# Reading the interface between a nanobody and an aminoglycoside phosphotransferase

The target was an aminoglycoside phosphotransferase from *Streptomyces*.

Target sequence: MTDITIPEPVRDLLAAVLEAFDLPHPATIGGSEVHDRLLVTRVSHARIALRSLLDDNGTGMGPAWDAAYLRERLAEHPVTGYVTSDQAHAALDAGKTWAEAVTLPAGGGE

Starting nanobody, numbered sequentially along the chain: AVQLQASGGGFVQPGGSLRLSCAASGFTFSDYDMGWFRQAPGKEREFVSAIFSKTGNTYYADSVKGRFTISRDNSKNTVYLQMNSLRAEDTATYYCAAYKPDPEIDDLITYWGQGTQVTVSS

A model of the two together, with the target as the first chain:
């Protein structure tokens, strides 16, 4: 029998890691430069949490702390400034081109 | 020189309460997240509770949720752990820690206190 159970704190950490990577397309925030900086920042914090989980040298904080740490760091670096699918489709319905719709200046872009 | 001084431990009967304090110096306390950890002899250190500096959000290990409360007072540079409904399995040395991410080195700055003993026995 190969019954694999993921402890709840580890499952919570893995969900936070997935959230860290789950960014919209870079075109919807004005290009890959801003997108890449956000992604690299989130990956850096995910690496810290994962190193803590996997550290056998007695410096690990445990998976409950690792998950709490990463969720807090994601809150500091939120997924904002991207044009959402709804915003883009509303702009298309109003007569804008697709390029205009994914780079909206107000409420969706920074 | 960074110092984290934990205090407030002692002997207590099951069902009793204790309040731990951890006084900090040598760094800007409000910039650091704070946590409590514990270690019993022959066991690995385990997470107990954390409180984050920017939001004040609190987190607890499942084994203490509903019984322990973490808080901090930035004006006193102190983090607290209120421990209620204590059980024999809560017996351990309790350590406070301060954590801050350092993006310059892609790593965590961590400071640990020396700990305070909590013994729960009838």
């Amino acid at each position: 029998m190969t019954d694999i159970t993921i402890p709840e704190p580890v499952r919570d950490l893995l969900a936070a890691v997935l959230e860290a990577f789950d960014l919209p397309h870079p075109a919807t925030i004005g290009g890959s430069e801003v997108h890449d900086r956000l992604l690299v920042t989130r990956v850096s914090h995910a690496r810290i949490a994962l190193r803590s989980l996997l550290d056998d040298n007695g410096t690990g904080m445990g998976p409950a702390w690792d998950a709490a740490y990463l969720r807090e760091r994601l809150a500091e670096h939120p997924v904002t400034g991207y044009v959402t699918s709804d915003q883009a489709h509303a702009a298309l319905d109003a007569g804008k081109t697709w390029a205009e719709a994914v780079t909206l200046p107000a409420g969706g872009g920074e | 020189a960074v110092q984290l001084q934990a205090s407030g431990g002692g002997f207590v009967q099951p069902g009793g309460s204790l309040r731990l304090s951890c006084a900090a110096s040598g760094f800007t306390f409000s910039d650091y997240d704070m946590g409590w950890f514990r270690q019993a002899p022959g066991k690995e250190r385990e997470f107990v509770s954390a409180i984050f500096s920017k939001t004040g959000n609190t987190y607890y290990a499942d084994s203490v949720k509903g019984r322990f409360t973490i808080s901090r007072d930035n004006s006193k540079n102190t983090v607290y752990l209120q421990m209620n409904s204590l059980r024999a399995e809560d017996t351990a040395t309790y350590y406070c820690a301060a954590y801050k991410p350092d993006p310059e080195i892609d790593d965590l700055i961590t400071y640990w206190g020396q700990g305070t003993q909590v013994t729960v026995s009838s």

All structures and binding effects described here were computed rather than measured.

## 1. Y99D

Replacing Y99 in the binder's CDR3 loop with aspartate had a neutral predicted effect, and the parent sequence was kept. The tyrosine lay against target M61 and W65, and the much smaller aspartate still reached both. Around it, binder D33 and A50 gained contact with W65 while L108 lost it, and binder D106 lost a hydrogen bond to target S44. These gains and losses may have cancelled out.

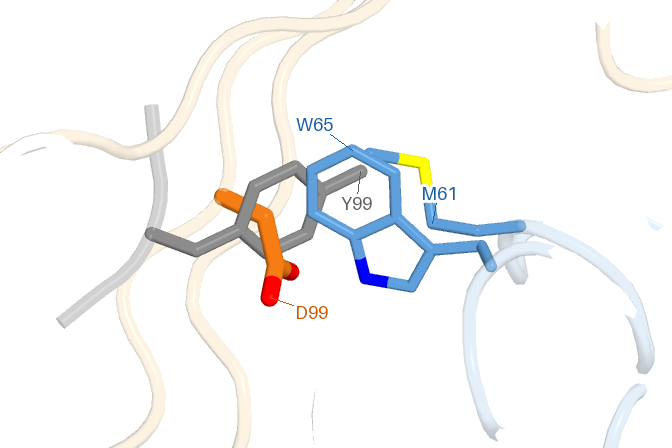
Y99D beside target M61 and W65, with the old side chain in gray, the new one in orange and target residues in blue. These views use one predicted model apiece and draw its polar contacts as dashes; the text counts only contacts that most of the models share.

## 2. A50R

The CDR2 mutant A50R was far inferior by the score and was dropped. Alanine had only grazed target W65, and with arginine no reliable binding pose emerged. A likely reading is that a long, charged side chain could not fit where a methyl group had sat.

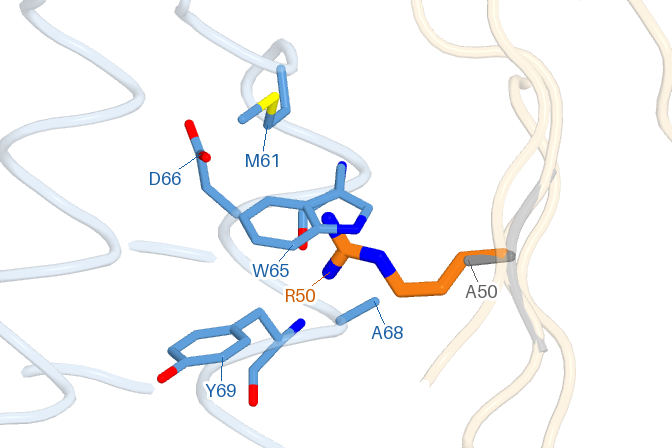
A50R laid onto the parent's pose, with target M61, W65, D66, A68 and Y69.

## 3. F52L + T110K

Together, F52L in CDR2 and T110K in CDR3 had a negative predicted effect, so neither was kept. F52 had covered target A68, Y69 and E72, whereas leucine touched W65 and E72. K110 formed a salt bridge with target D55, where threonine had merely brushed target M61. Lost aromatic packing may have outweighed the new charge pair, but the mutant did not separate the substitutions.

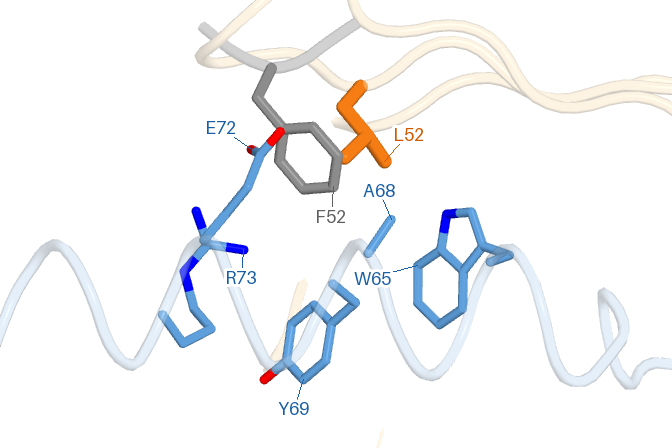
F52L among target W65, A68, Y69, E72 and R73.

## 4. N57K

N57K, in CDR2, scored level with the parent sequence and was not adopted. Asparagine had hydrogen-bonded to target E72. Lysine rested against that glutamate without forming a salt bridge, so placing opposite charges near each other brought no evident benefit.

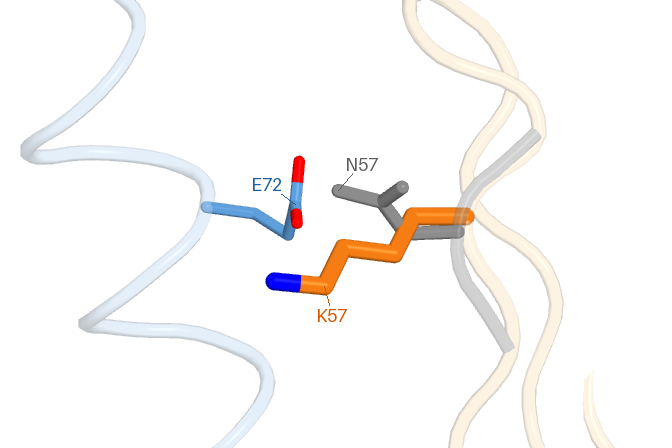
N57K next to target E72.

## 5. D33Y

The predicted effect of D33Y, in CDR1, was negative, and the parent sequence stood. Aspartate had formed a salt bridge with target R73, which a neutral tyrosine cannot do. That loss is a plausible cause, although the mutant's pose was too uncertain to interpret.

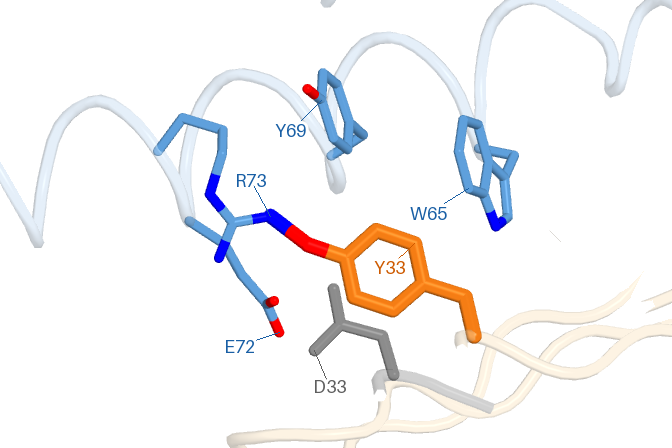
D33Y with target W65, Y69, E72 and R73.

## 6. T110D

T110D made no appreciable difference to the score and was set aside. Aspartate sat more closely against target M61 than threonine had, and binder Y59 gained contact with target E72. A carboxylate is a poor partner for a nonpolar methionine, which may be why the closer contact earned nothing.

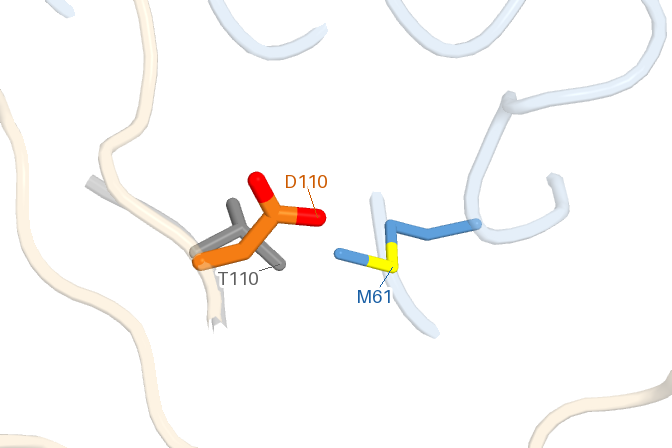
T110D beside target M61.

## 7. D107G

Removing a CDR3 side chain with D107G was neutral in the prediction, leaving the parent sequence unchanged. Aspartate and glycine both only skimmed target I48, suggesting that this side chain contributed little. Elsewhere, binder Y59 picked up target E72, while binder F52 let go of target A68.

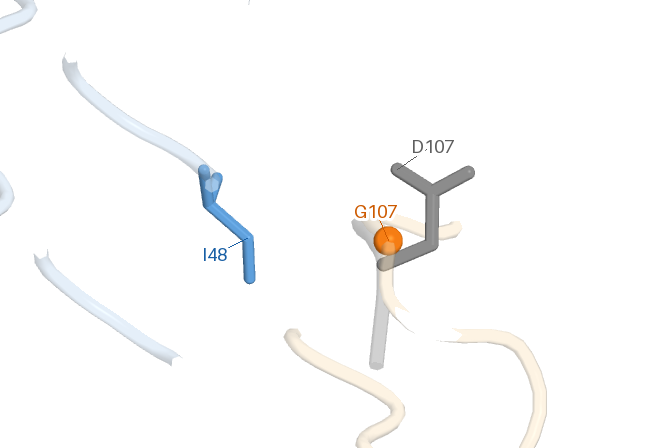
D107G near target I48.

## 8. D106S

D106S, also in CDR3, was about equal by the score and was not carried forward. Aspartate had made a salt bridge with target R47, a hydrogen bond to S44 and, through its own backbone, another to R51. Serine kept only packing against R47. The contacts did not explain why this cost so little, though polar interactions often gain little over those with water.

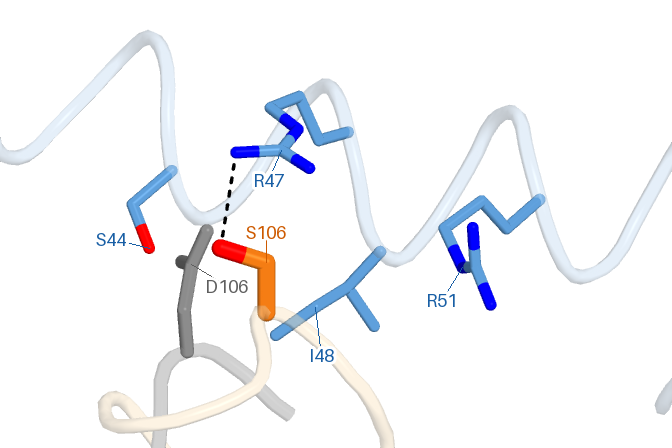
D106S with target S44, R47, I48 and R51.

## 9. D33T

The D33T mutant was inferior by the score and was discarded. Threonine lacks the charge that had paired D33 with target R73, and no dependable pose was obtained. Since a small polar residue had fared poorly, as had tyrosine, bulk alone seemed an unlikely explanation.

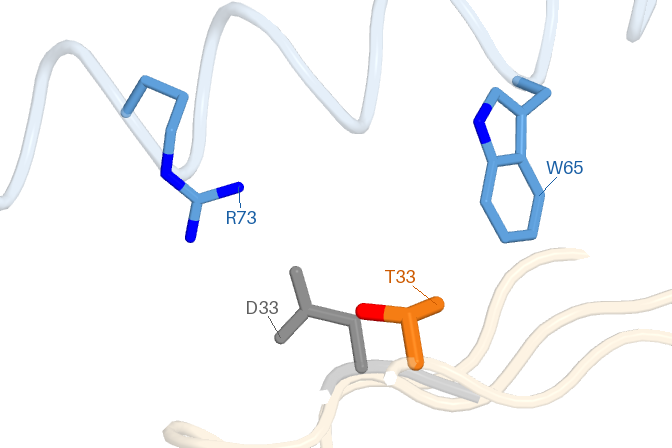
D33T beside target W65 and R73.

## 10. T55K + D107E

T55K + D107E had a positive predicted effect, and this mutant became the parent sequence. In CDR2, T55 had touched and hydrogen-bonded to target E72. The longer lysine instead bonded to the backbone of target A75, farther along the helix. In CDR3, E107 remained peripheral, just brushing target I48 and R51.

Binder Y59 also gained contact with target E72, as did binder D106 with target S44, while binder F52 lost target A68. The lysine's reach is an appealing explanation, but neither substitution was tested alone, so the credit belongs to the pair.

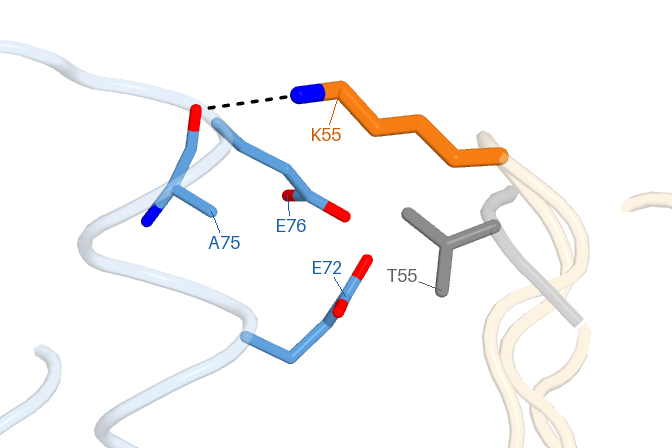
T55K with target E72, A75 and E76.

## 11. D33L

With D33L, the predicted effect was strongly negative, and aspartate stayed. Leucine is branched much like aspartate but is nonpolar, so it could not preserve the salt bridge to target R73. The mutant could not be placed on the target with confidence, consistent with that charge pair helping to anchor the binder.

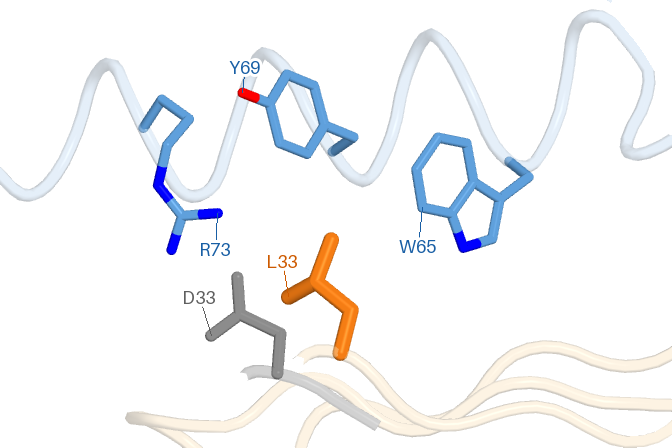
D33L among target W65, Y69 and R73.

## 12. D33E

D33E proved inferior by the score and was not retained. Glutamate kept the salt bridge with target R73, but binder K55 lost its hydrogen bond to the target A75 backbone, while binder T110 gained contact with target M61. Charge alone was apparently insufficient. The extra methylene may have shifted how the binder sat against the helix.

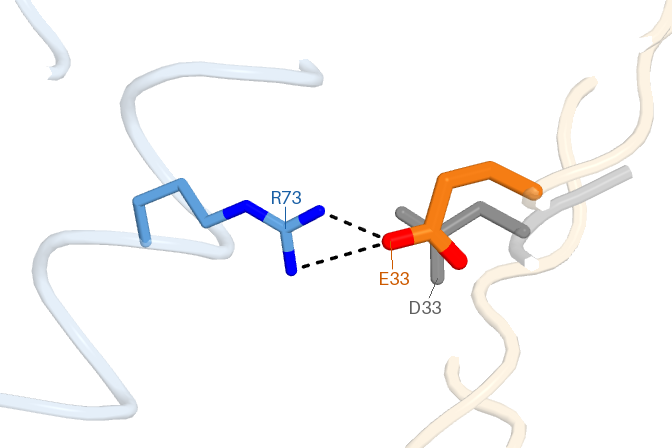
D33E next to target R73.

## 13. P101E

The score hardly moved with P101E in CDR3, so proline remained. In this parent, proline lay against target H45. Glutamate kept that contact, added target I48 and formed a salt bridge with R73, while binder L108 lost contact with target Y69. R73 already had a partner in binder D33, so another acid may have had little to add.

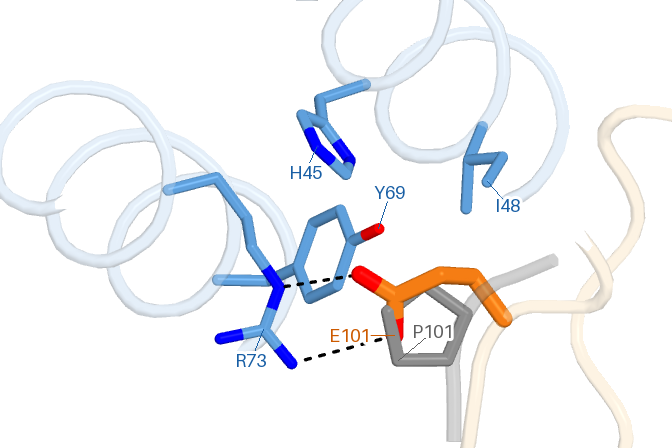
P101E with target H45, I48, Y69 and R73.

## 14. P103L

P103L, in CDR3, was superior by the score and joined the parent sequence. Proline had made only glancing contact with target S44, whereas leucine settled against target H45. Binder L108 also gained contact with target M61. The longer nonpolar side chain probably covered surface that proline could not reach, and removing the proline ring may have let the loop adjust.

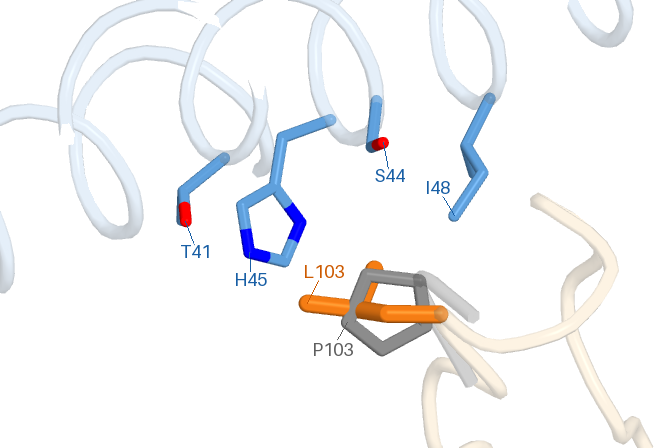
P103L among target T41, S44, H45 and I48.

## 15. Y99W

For Y99W the predicted effect was positive, and the substitution was carried forward. In this parent, tyrosine touched target M61 and W65 and hydrogen-bonded to the latter. Tryptophan gave up that bond but kept both packing partners and extended to target Y69. Its broader ring system seemed a better match for this patch of methionine and aromatic side chains.

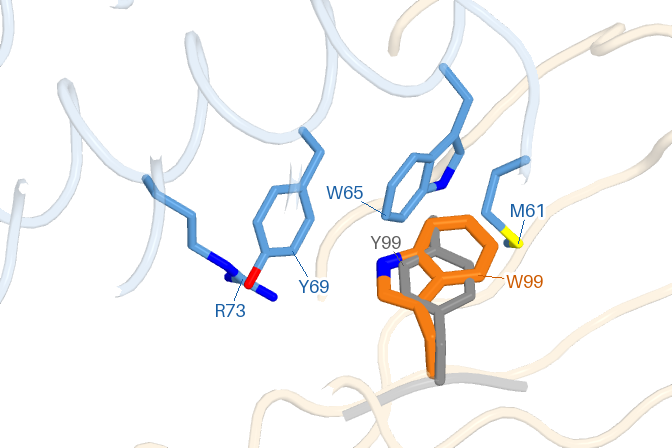
Y99W with target M61, W65, Y69 and R73.

## 16. W99V

By the score, W99V was inferior, and tryptophan was retained. Valine still met target M61 and W65 but fell short of Y69. Binder F52 and P101 found other contacts while losing target R73, and binder R45 lost its hydrogen bond to the backbone of target G60. A small hydrophobic residue apparently could not replace the large ring.

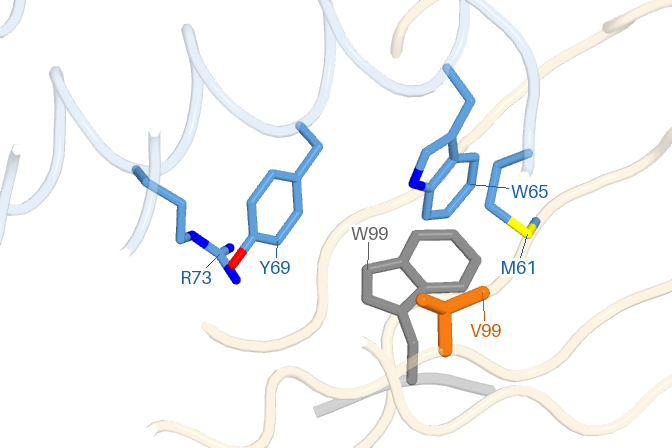
W99V beside target M61, W65, Y69 and R73.

## 17. W99D

W99D had a large negative predicted effect and was rejected. Aspartate touched target M61 and W65, even hydrogen-bonding to W65, but lost Y69. Binder F52 and P101 came away from target R73, and binder L103 from target H45.

Aspartate had been neutral against tyrosine in mutant 1, so a simple intolerance of charge did not fit. More likely, this parent had more to lose, including the packing supplied by its W99 and L103.

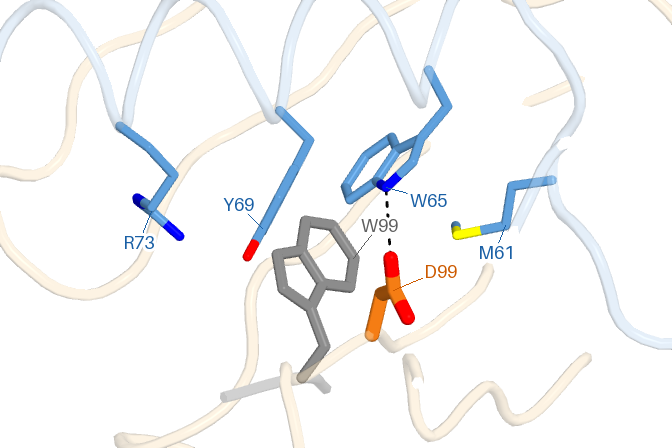
W99D among target M61, W65, Y69 and R73.

## 18. D33Y

Made in the updated parent sequence, D33Y was far inferior by the score and was not kept. This time the pose could be interpreted: tyrosine lay against target W65 and Y69 and replaced the salt bridge to R73 with a hydrogen bond. Despite some gains elsewhere, binder F37, F47 and F52 lost contact with target W65, A64 and Y69, respectively. The new ring appeared to cost both the charge pair and some established aromatic packing.

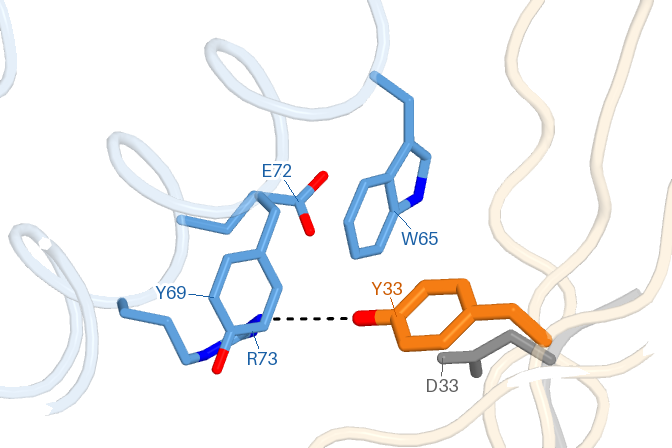
D33Y with the parent binder laid onto the mutant's pose, showing target W65, Y69, E72 and R73.

## The final design

The best design was mutant 15, which carried T55K + Y99W + P103L + D107E relative to the start. It was far superior to the starting nanobody by the score, and its interface was predicted with confidence.

Final sequence: AVQLQASGGGFVQPGGSLRLSCAASGFTFSDYDMGWFRQAPGKEREFVSAIFSKKGNTYYADSVKGRFTISRDNSKNTVYLQMNSLRAEDTATYYCAAWKPDLEIDELITYWGQGTQVTVSS

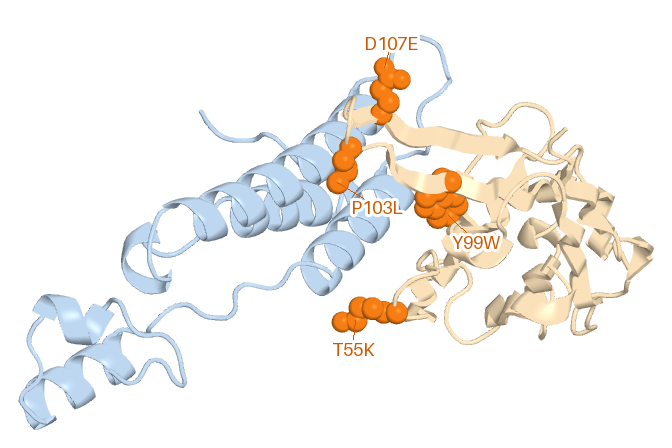
The whole final complex, with the target in pale blue, the binder in pale orange and side chains that differ from the start as orange spheres.

## What this target wants from a binder

The predictions most consistently favored aspartate at binder position 33, paired with target R73. Both charge and length seemed to matter, since tyrosine, threonine, leucine and even glutamate were inferior.

They also favored broad nonpolar coverage of target M61, W65 and Y69. Tryptophan was the best residue tried at binder position 99, and leucine at 103 extended the packing to target H45. Binder L108 and the framework residues F37, F47 and W112 lined the same patch as W99, though they were never varied.

Along target E72 to E76, the favored CDR2 combined an aromatic F52 with hydrogen bonds from K55, N57 and Y59, with the caveat that K55 was only tested alongside E107. Binder positions 57, 101, 106, 107 and 110 each tolerated a single substitution with little predicted change.

The predictions argued against replacing binder D33, shrinking W99 or putting a long, charged residue at A50. An added salt bridge was no guarantee of improvement: the favored binder kept its short aspartate opposite target R73 and built up packing on the nearby helical surface.